Designing a Minibinder for a Vibrio c-Type Cytochrome

A leucine lies exposed on one helix of the target, a c-type cytochrome from Vibrio. Together with an isoleucine on a neighbouring helix, it offers a hydrophobic patch bordered by polar and charged side chains. A 63-residue minibinder is designed to cover this patch.

Target sequence: MNKPLLVLCMLLPTLALANPHKEIIEARQAAFQTVEENTDAIAAALRGSEIDWAALATLSAQLVEQTLLLQTAFPQGSTEDSKARTSIWENPDKFKEQLAKLDASMIQLNTAVLAQNQSGASDTIKEGLTTCKACHRSYRARR

Starting binder sequence: MKYTLEELIKIGKRLKAKGYIAGEQILYYLKYNPDLVNTEPFLAYLERVVEKVGKEEFEKLKK

Predicted structure:
């Protein structure tokens, strides 16, 4: 009547062939979240009357690190990502150029922050917000 | 200036051959943002790569 063999057969599907890109997909999703959070935090801090340059250096260094990670985070075949638009792999050069603009803007922002150049940081954060929005729109699937 | 383009190409290719993601990251830098190499943020990034790889092993990659 109730055979334990059925339970054993159901256990075999748990040998999931893990998506070989699971780690990079999780890393790029986290990187975009960090890029958004740190960019917003820096923009808010630069509008304040007292600027904590050490905190901005930490936040902007993390931006450089995460946007550099993103440059190599879209290997061919890493398409099982419900947050990612398929156009990334249909037009890979276009997406890579947007990632390069994002990376350049974050490097310029970090450079201005390390120099404690408030006007330079304010200008480069505006560019950083623009490149972040453009890249995020190109990456993020609707829904 | 801390690194020549020739050194960065060697470092990038050799790190990639050893399976370090930093190898691809350096080569992408050279392809898409070559004007940004040797900036302070780039050198800080490379210092973290040196810490991960080990100083003696990293120096071998430059030769």
């Amino acid at each position: 009547m109730n055979k334990p063999l059925l339970v054993l057969c159901m256990l075999l599907p748990t040998l999931a062939l893990a998506n070989p890109h699971k780690e990079i997909i999780e890393a790029r999703q986290a990187a975009f979240q960090t890029v958004e959070e740190n960019t917003d935090a820096i923009a808010a801090a630069l509008r304040g009357s007292e600027i904590d340059w050490a905190a901005l250096a930490t936040l902007s260094a993390q931006l450089v690190e995460q946007t550099l990670l993103l440059q190599t985070a879209f290997p061919q075949g890493s398409t099982e990502d419900s947050k990612a638009r398929t156009s990334i792999w249909e037009n890979p050069d276009k997406f890579k150029e947007q990632l390069a603009k994002l990376d350049a803007s974050m490097i310029q922002l970090n450079t201005a922050v390390l120099a404690q150049n408030q006007s330079g940081a304010s200008d480069t954060i505006k560019e950083g917000l623009t490149t972040c929005k453009a890249c995020h729109r190109s990456y993020r699937a609707r829904r | 200036m801390k690194y020549t383009l020739e050194e960065l190409i060697k470092i990038g290719k050799r790190l990639k051959a050893k399976g370090y993601i930093a190898g691809e990251q350096i080569l992408y830098y050279l392809k898409y943002n070559p004007d940004l190499v040797n900036t302070e943020p780039f050198l800080a990034y490379l210092e973290r790569v040196v810490e991960k790889v080990g100083k003696e092993e990293f120096e071998k990659l430059k030769k």

All structures and outcomes described here are model predictions, untested by experiment.

The starting binder presents its second and third helices and the loop between them. Its Gln25, Tyr29 and Tyr45 gather around target Leu68, while its Tyr29, Leu36 and Pro41 meet target Ile107. Each candidate is compared with the parent, the best design up to that point. Mutations are always in the binder.

Candidate 1. The Leu36→Glu, Pro41→Ile, Tyr45→Leu mutant is predicted to bind less avidly than the parent. In the parent, Leu36 rests on target Ala104 and Ile107, Pro41 on Ile107 and Asn110, and Tyr45 on Leu68. The mutant cannot be placed reliably on the target. A carboxylate is a poor partner for nonpolar side chains, but the loss cannot be assigned to any one mutation.

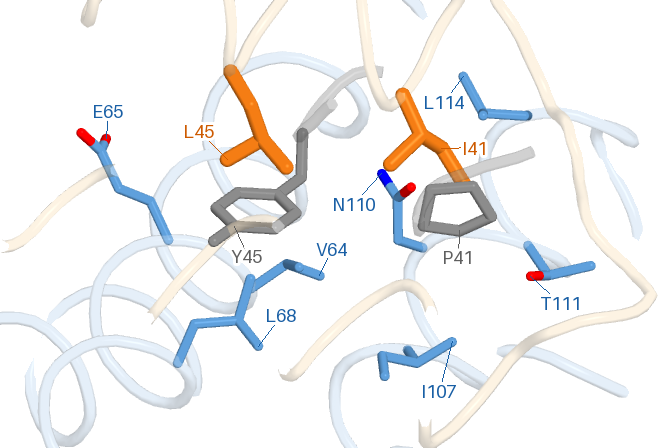
Pro41→Ile and Tyr45→Leu near target Val64, Leu68 and Ile107, with old side chains in gray, new ones in orange and target residues in blue. Dashes in these pictures mark polar contacts in a single prediction; the text counts only contacts that most of the models share.

Candidate 2. After Tyr28→Phe, Thr39→Gly and Pro41→Leu, the predicted affinity is lower. Tyr28 originally lies against target Gln71, and Thr39 just grazes Ile107. No dependable binding geometry emerges for the variant. Adding a glycine and removing a proline may loosen the backbone where the loop enters helix 3.

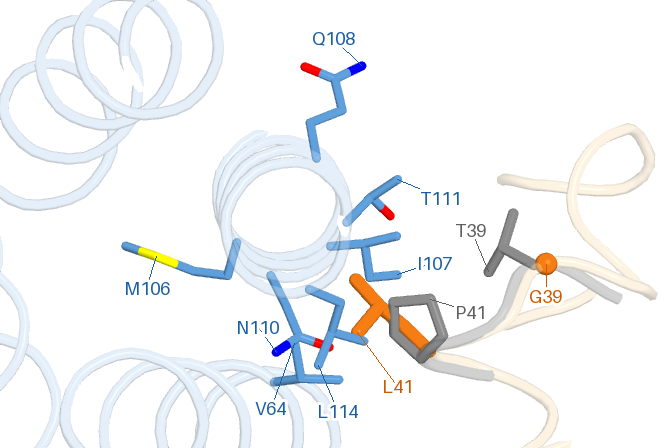
Pro41→Leu and Thr39→Gly overlaid on the parent's pose, near target Val64, Ile107 and Asn110.

Candidate 3. With Tyr29→Trp, Pro41→Phe and Tyr45→Asn, the modelled affinity falls. The parent's Tyr29 bridges target Leu68 and Ile107, and the larger indole may not fit there. With three contact residues changed and the resulting pose uncertain, that remains conjecture.

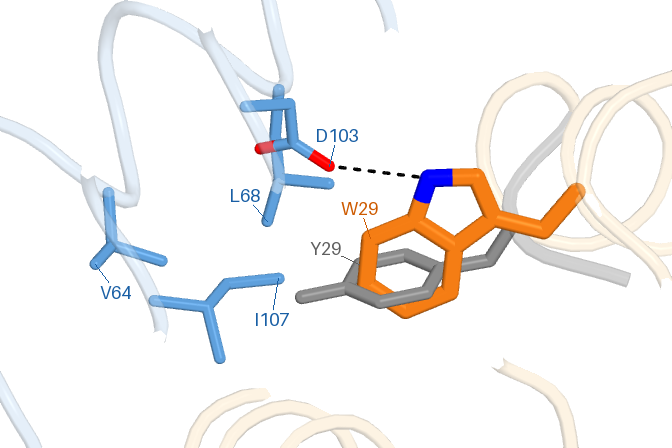
Tyr29→Trp beside target Val64, Leu68, Asp103 and Ile107.

Candidate 4. The Tyr45→Leu variant is expected to bind about as strongly as the parent. Leu45 gives up the contact with target Leu68, and other contacts shift. Binder Tyr28 gains a hydrogen bond to the backbone of target Lys96, Tyr29 gains one to Asp103, and Lys31 forms a salt bridge with Asp93. Meanwhile, binder Tyr29, Tyr32 and Pro41 lose their packing against Ile107, Ala100 and Asn110, respectively. Gains and losses apparently cancel, which suggests that candidate 1 suffers mainly from its other mutations. The parent stays.

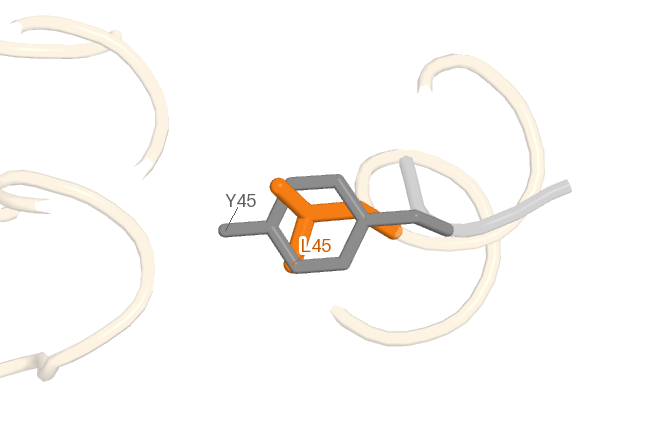
Tyr45→Leu with the old binder laid onto the new pose, and no target residue close enough to draw.

Candidate 5. The Glu24→His, Tyr32→Ile, Leu36→Phe mutant should bind less avidly than the parent, according to the model. Glu24 originally brushes target Thr72, Tyr32 covers Lys96 and Ala100, and Leu36 sits on Ala104 and Ile107. Isoleucine offers less surface than tyrosine, and phenylalanine needs more room than leucine. Either could matter, but the mutant's placement is too doubtful to tell.

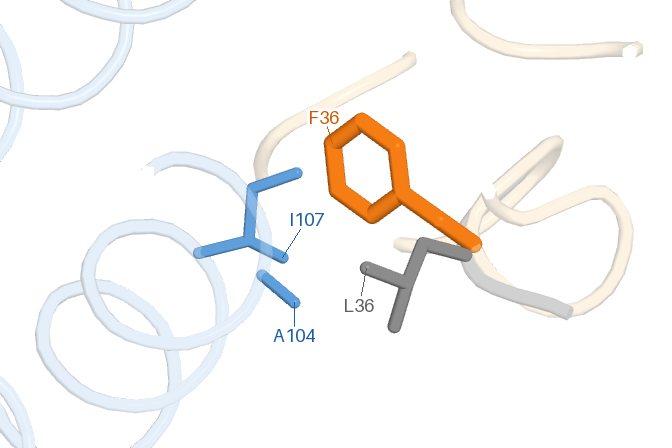
Leu36→Phe overlaid on the parent's pose, beside target Ala104 and Ile107.

Candidate 6. After Phe42→Tyr, the predicted affinity is much higher. Phe42, in helix 3, makes no persistent contact with the target, whereas Tyr42 packs against Leu68. Binder Tyr28 now hydrogen-bonds to the backbone of target Lys96, and Tyr29 leaves Ile107 to pack against and hydrogen-bond with Asp103. Those two hydrogen bonds also appear in candidate 4 without a net gain, so fuller coverage of Leu68 is the likelier explanation. The added hydroxyl may help seat the ring, although it has no evident partner on the target. This candidate becomes the parent.

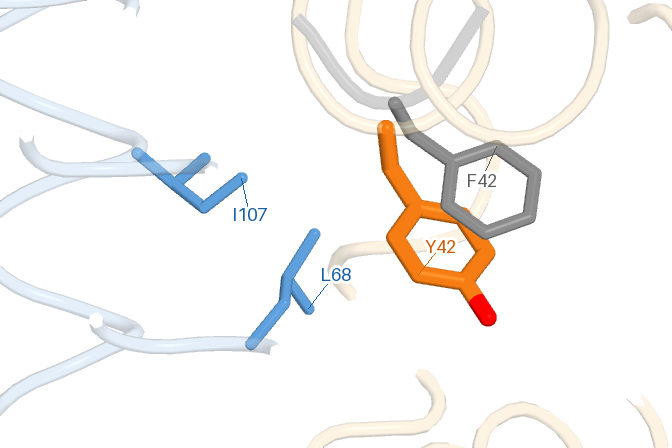
Phe42→Tyr beside target Leu68 and Ile107.

Candidate 7. With Pro41→Phe alone, the computed affinity falls sharply. In the new parent, Pro41 nestles among target Val64, Ile107 and Asn110. The variant has no well-defined pose, perhaps because a large aromatic side chain cannot take the place of proline's compact ring.

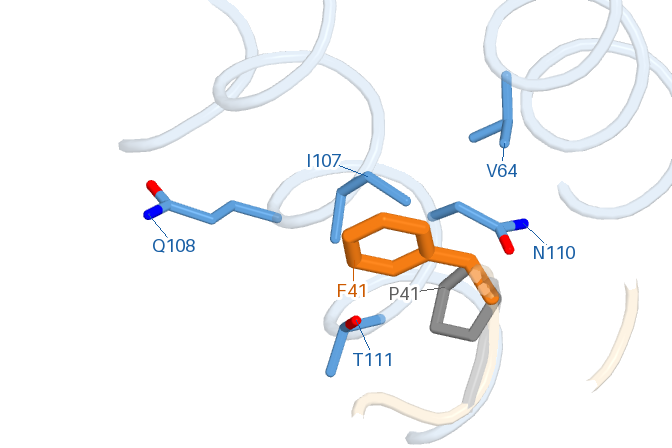
Pro41→Phe overlaid on the parent's pose, near target Val64, Ile107 and Asn110.

Candidate 8. The Pro41→Val variant is predicted to bind far less strongly than the parent. It too lacks a convincing pose. Valine is close to proline in size, so bulk cannot be the whole explanation. Proline restricts the backbone and suits the first turn of a helix, and here it may both shape the start of helix 3 and fit the target.

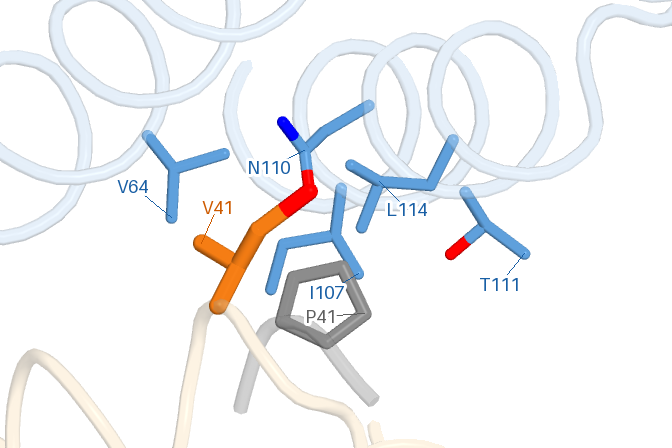
Pro41→Val near target Val64, Ile107, Asn110 and Thr111.

Candidate 9. The Tyr28→Leu, Tyr29→Phe, Tyr45→His mutant is expected to bind more avidly than the parent. Leu28 keeps the contact with target Gln71 but loses those with Lys96. Phe29, lacking a hydroxyl, gives up Asp103 and spans Leu68 and Ile107, a good match for a nonpolar ring. His45 still touches Leu68, and also packs against Glu65 and hydrogen-bonds to it. Elsewhere, binder Arg48 gains packing and a salt bridge with Glu65, and Ile21 settles on Thr72. The gain belongs to the three mutations as a set, and all are carried forward in the new parent.

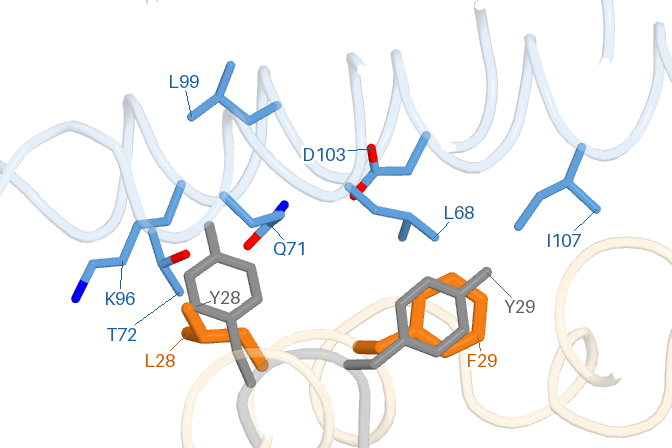
Tyr29→Phe and Tyr28→Leu among target Leu68, Gln71, Lys96, Asp103 and Ile107.

Candidate 10. After Pro41→Val in this new parent, the predicted affinity is much lower. This time the complex is well defined: Val41 keeps proline's contacts with target Val64, Ile107 and Asn110, and adds Ala61. The contacts therefore do not explain the loss, which is consistent with a role for proline's constrained backbone.

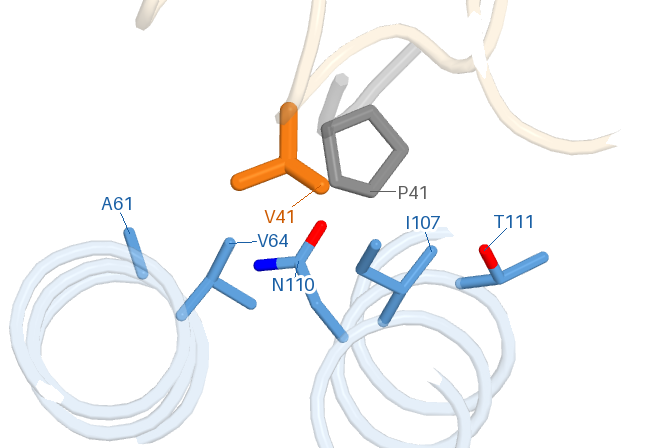
Pro41→Val beside target Ala61, Val64, Ile107 and Asn110.

Candidate 11. With Lys13→Glu, the modelled affinity holds roughly steady. Position 13 lies in helix 1, where neither side chain makes lasting contact with the target, so the charge reversal seems to matter little. The parent is retained.

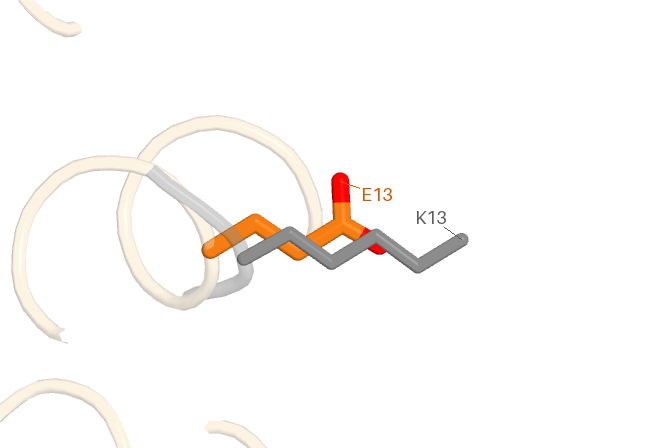
Lys13→Glu, with no target residue close enough to draw.

Candidate 12. The Thr39→Glu, Pro41→Val, Lys63→Gln variant is expected to bind far less strongly than the parent. Thr39 now packs against target Ile107 in the parent, while the terminal Lys63 has no stable contact. The variant's position on the target is unresolved. Pro41→Val is costly by itself, so little can be learned about the other two mutations.

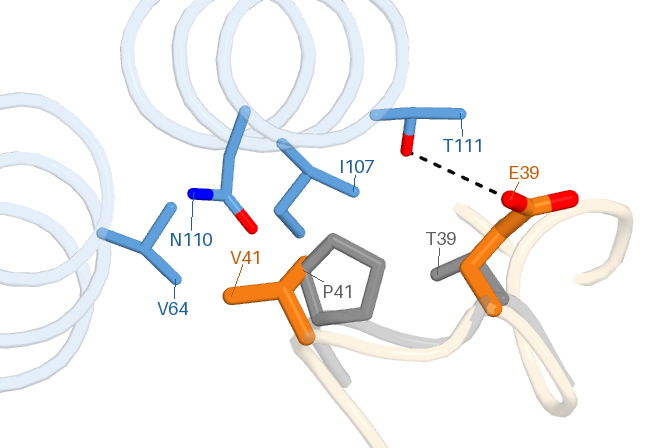
Pro41→Val and Thr39→Glu near target Val64, Ile107 and Asn110.

Candidate 13. The Thr39→Glu, Glu40→Pro, Glu47→Lys mutant is predicted to bind far less avidly than the parent. Glu40 originally leans on target Leu114, and Glu47 has no regular partner on the target. Although Pro41 is intact, no reliable complex emerges. A charge beside Ile107, or two consecutive prolines, could disturb the entry to helix 3.

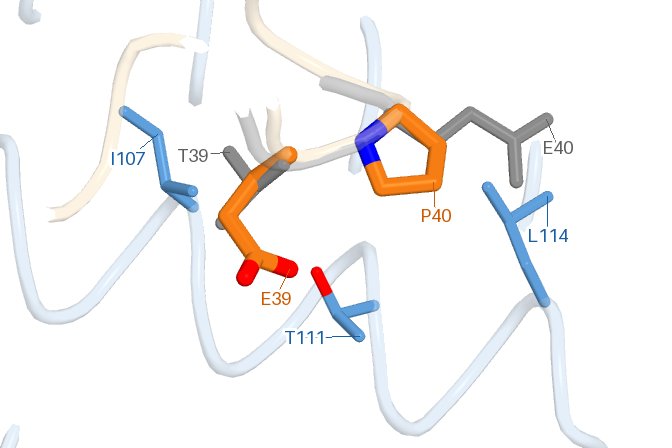
Thr39→Glu and Glu40→Pro near target Ile107, Thr111 and Leu114.

Candidate 14. After Thr39→Glu alone, the computed affinity is much lower. The pose again becomes uncertain. The small threonine lies against target Ile107, and a longer, charged side chain would probably pay to shed water there. This mutation could by itself account for candidate 13.

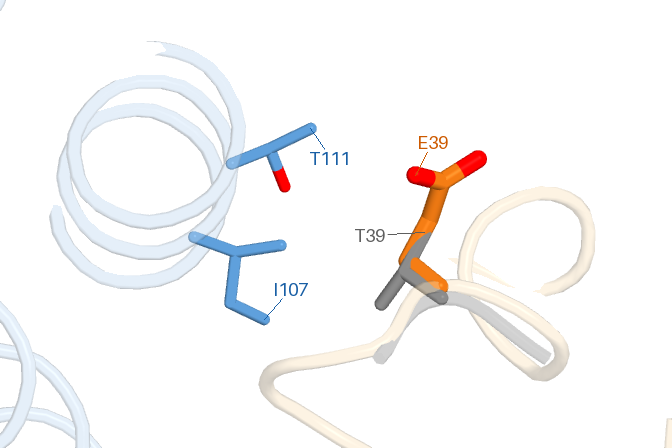
Thr39→Glu overlaid on the parent's pose, beside target Ile107 and Thr111.

Candidate 15. With Thr39→Glu, Glu40→Pro and Pro41→Val, the predicted affinity falls steeply. These positions cover target Val64, Ile107, Asn110 and Leu114 in the parent, and the variant finds no settled arrangement. Moving the proline one place earlier does not rescue two mutations that are each damaging alone.

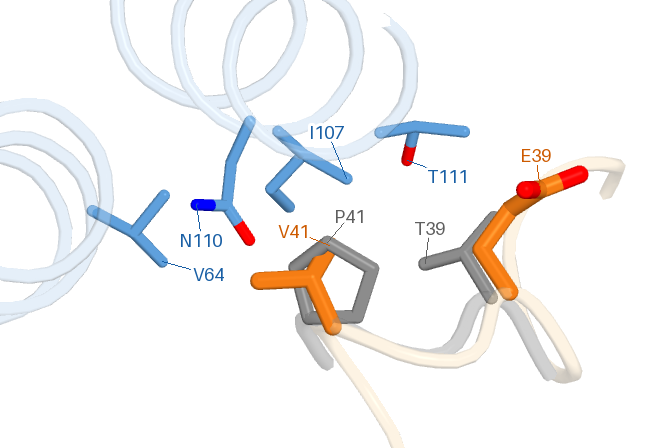
Pro41→Val and Thr39→Glu near target Val64, Ile107 and Thr111.

Candidate 16. The Ile21→Arg, Glu24→Ala, Arg48→Thr variant is expected to bind far less strongly than the parent. The parent's Ile21 and Glu24 both rest on target Thr72, and its Arg48 pairs with Glu65. Threonine cannot supply that salt bridge, but the variant's pose is unreliable and the three effects cannot be separated.

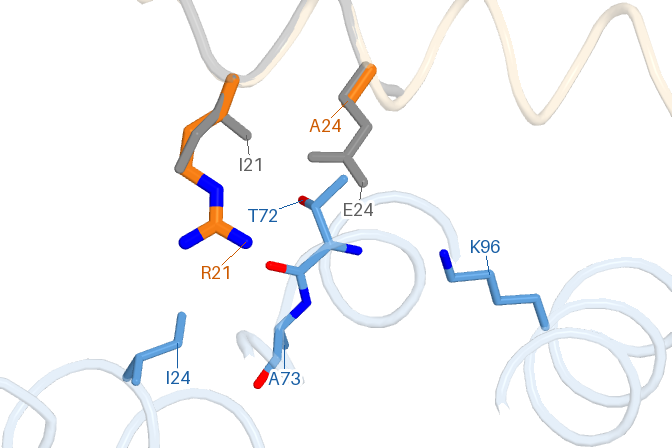
Ile21→Arg and Glu24→Ala overlaid on the parent's pose, near target Thr72, Ala73 and Lys96.

Candidate 17. The Glu24→Ala mutant is predicted to bind far less avidly than the parent. Ala24 no longer reaches target Thr72, and binder Pro41 loses its contact with Val64. That distant change suggests that the longer glutamate helps set the seating of the whole binder, although so few lost contacts only partly explain so large an effect.

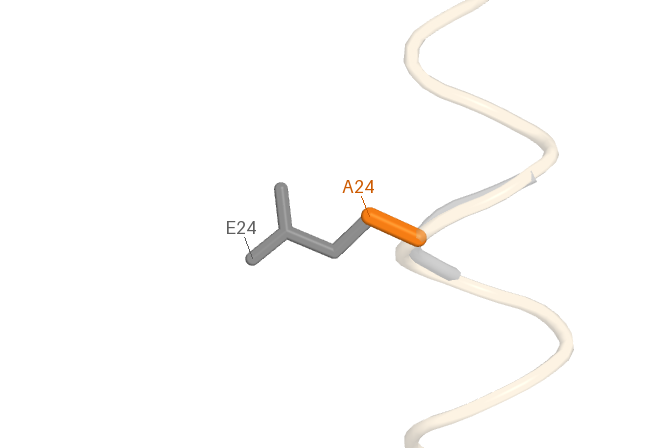
Glu24→Ala with the old binder laid onto the new pose, and no target residue close enough to draw.

The best design is candidate 9, which carries Tyr28→Leu, Tyr29→Phe, Phe42→Tyr and Tyr45→His. Its interface is modelled with confidence, and its predicted binding is far stronger than that of the starting design.

Final binder sequence: MKYTLEELIKIGKRLKAKGYIAGEQILLFLKYNPDLVNTEPYLAHLERVVEKVGKEEFEKLKK

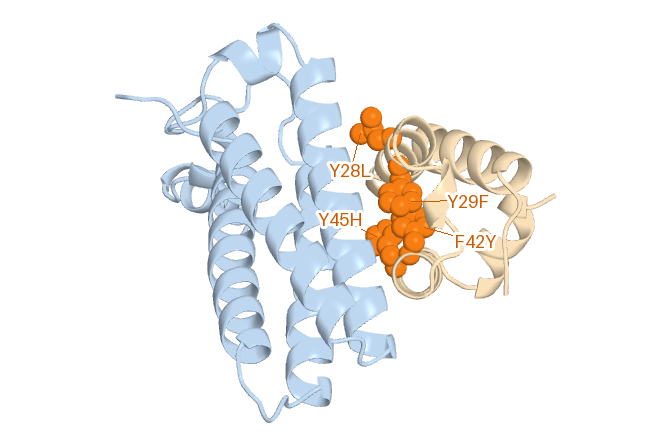
The final complex, with the target in pale blue, the binder in pale orange and the side chains that differ from the start as orange spheres.

The predictions favor a binder that surrounds target Leu68, here with Gln25, Phe29, Tyr42 and His45; tyrosine at position 42 is the clearest single gain. Around target Ile107 they favor a nonpolar ring at 29, a small uncharged threonine at 39 and, above all, proline at 41. At the margins, the preferred design offers His45 and Arg48 to target Glu65, Leu28 to Gln71, and Ile21 and Glu24 to Thr72. Its Tyr32, Asn33 and Leu36 hold the stretch from target Lys96 to Ala104, although none is tested alone. The changes to avoid, on these predictions, are replacing Pro41, even with a residue of similar size, placing glutamate at 39, and shortening Glu24 to alanine.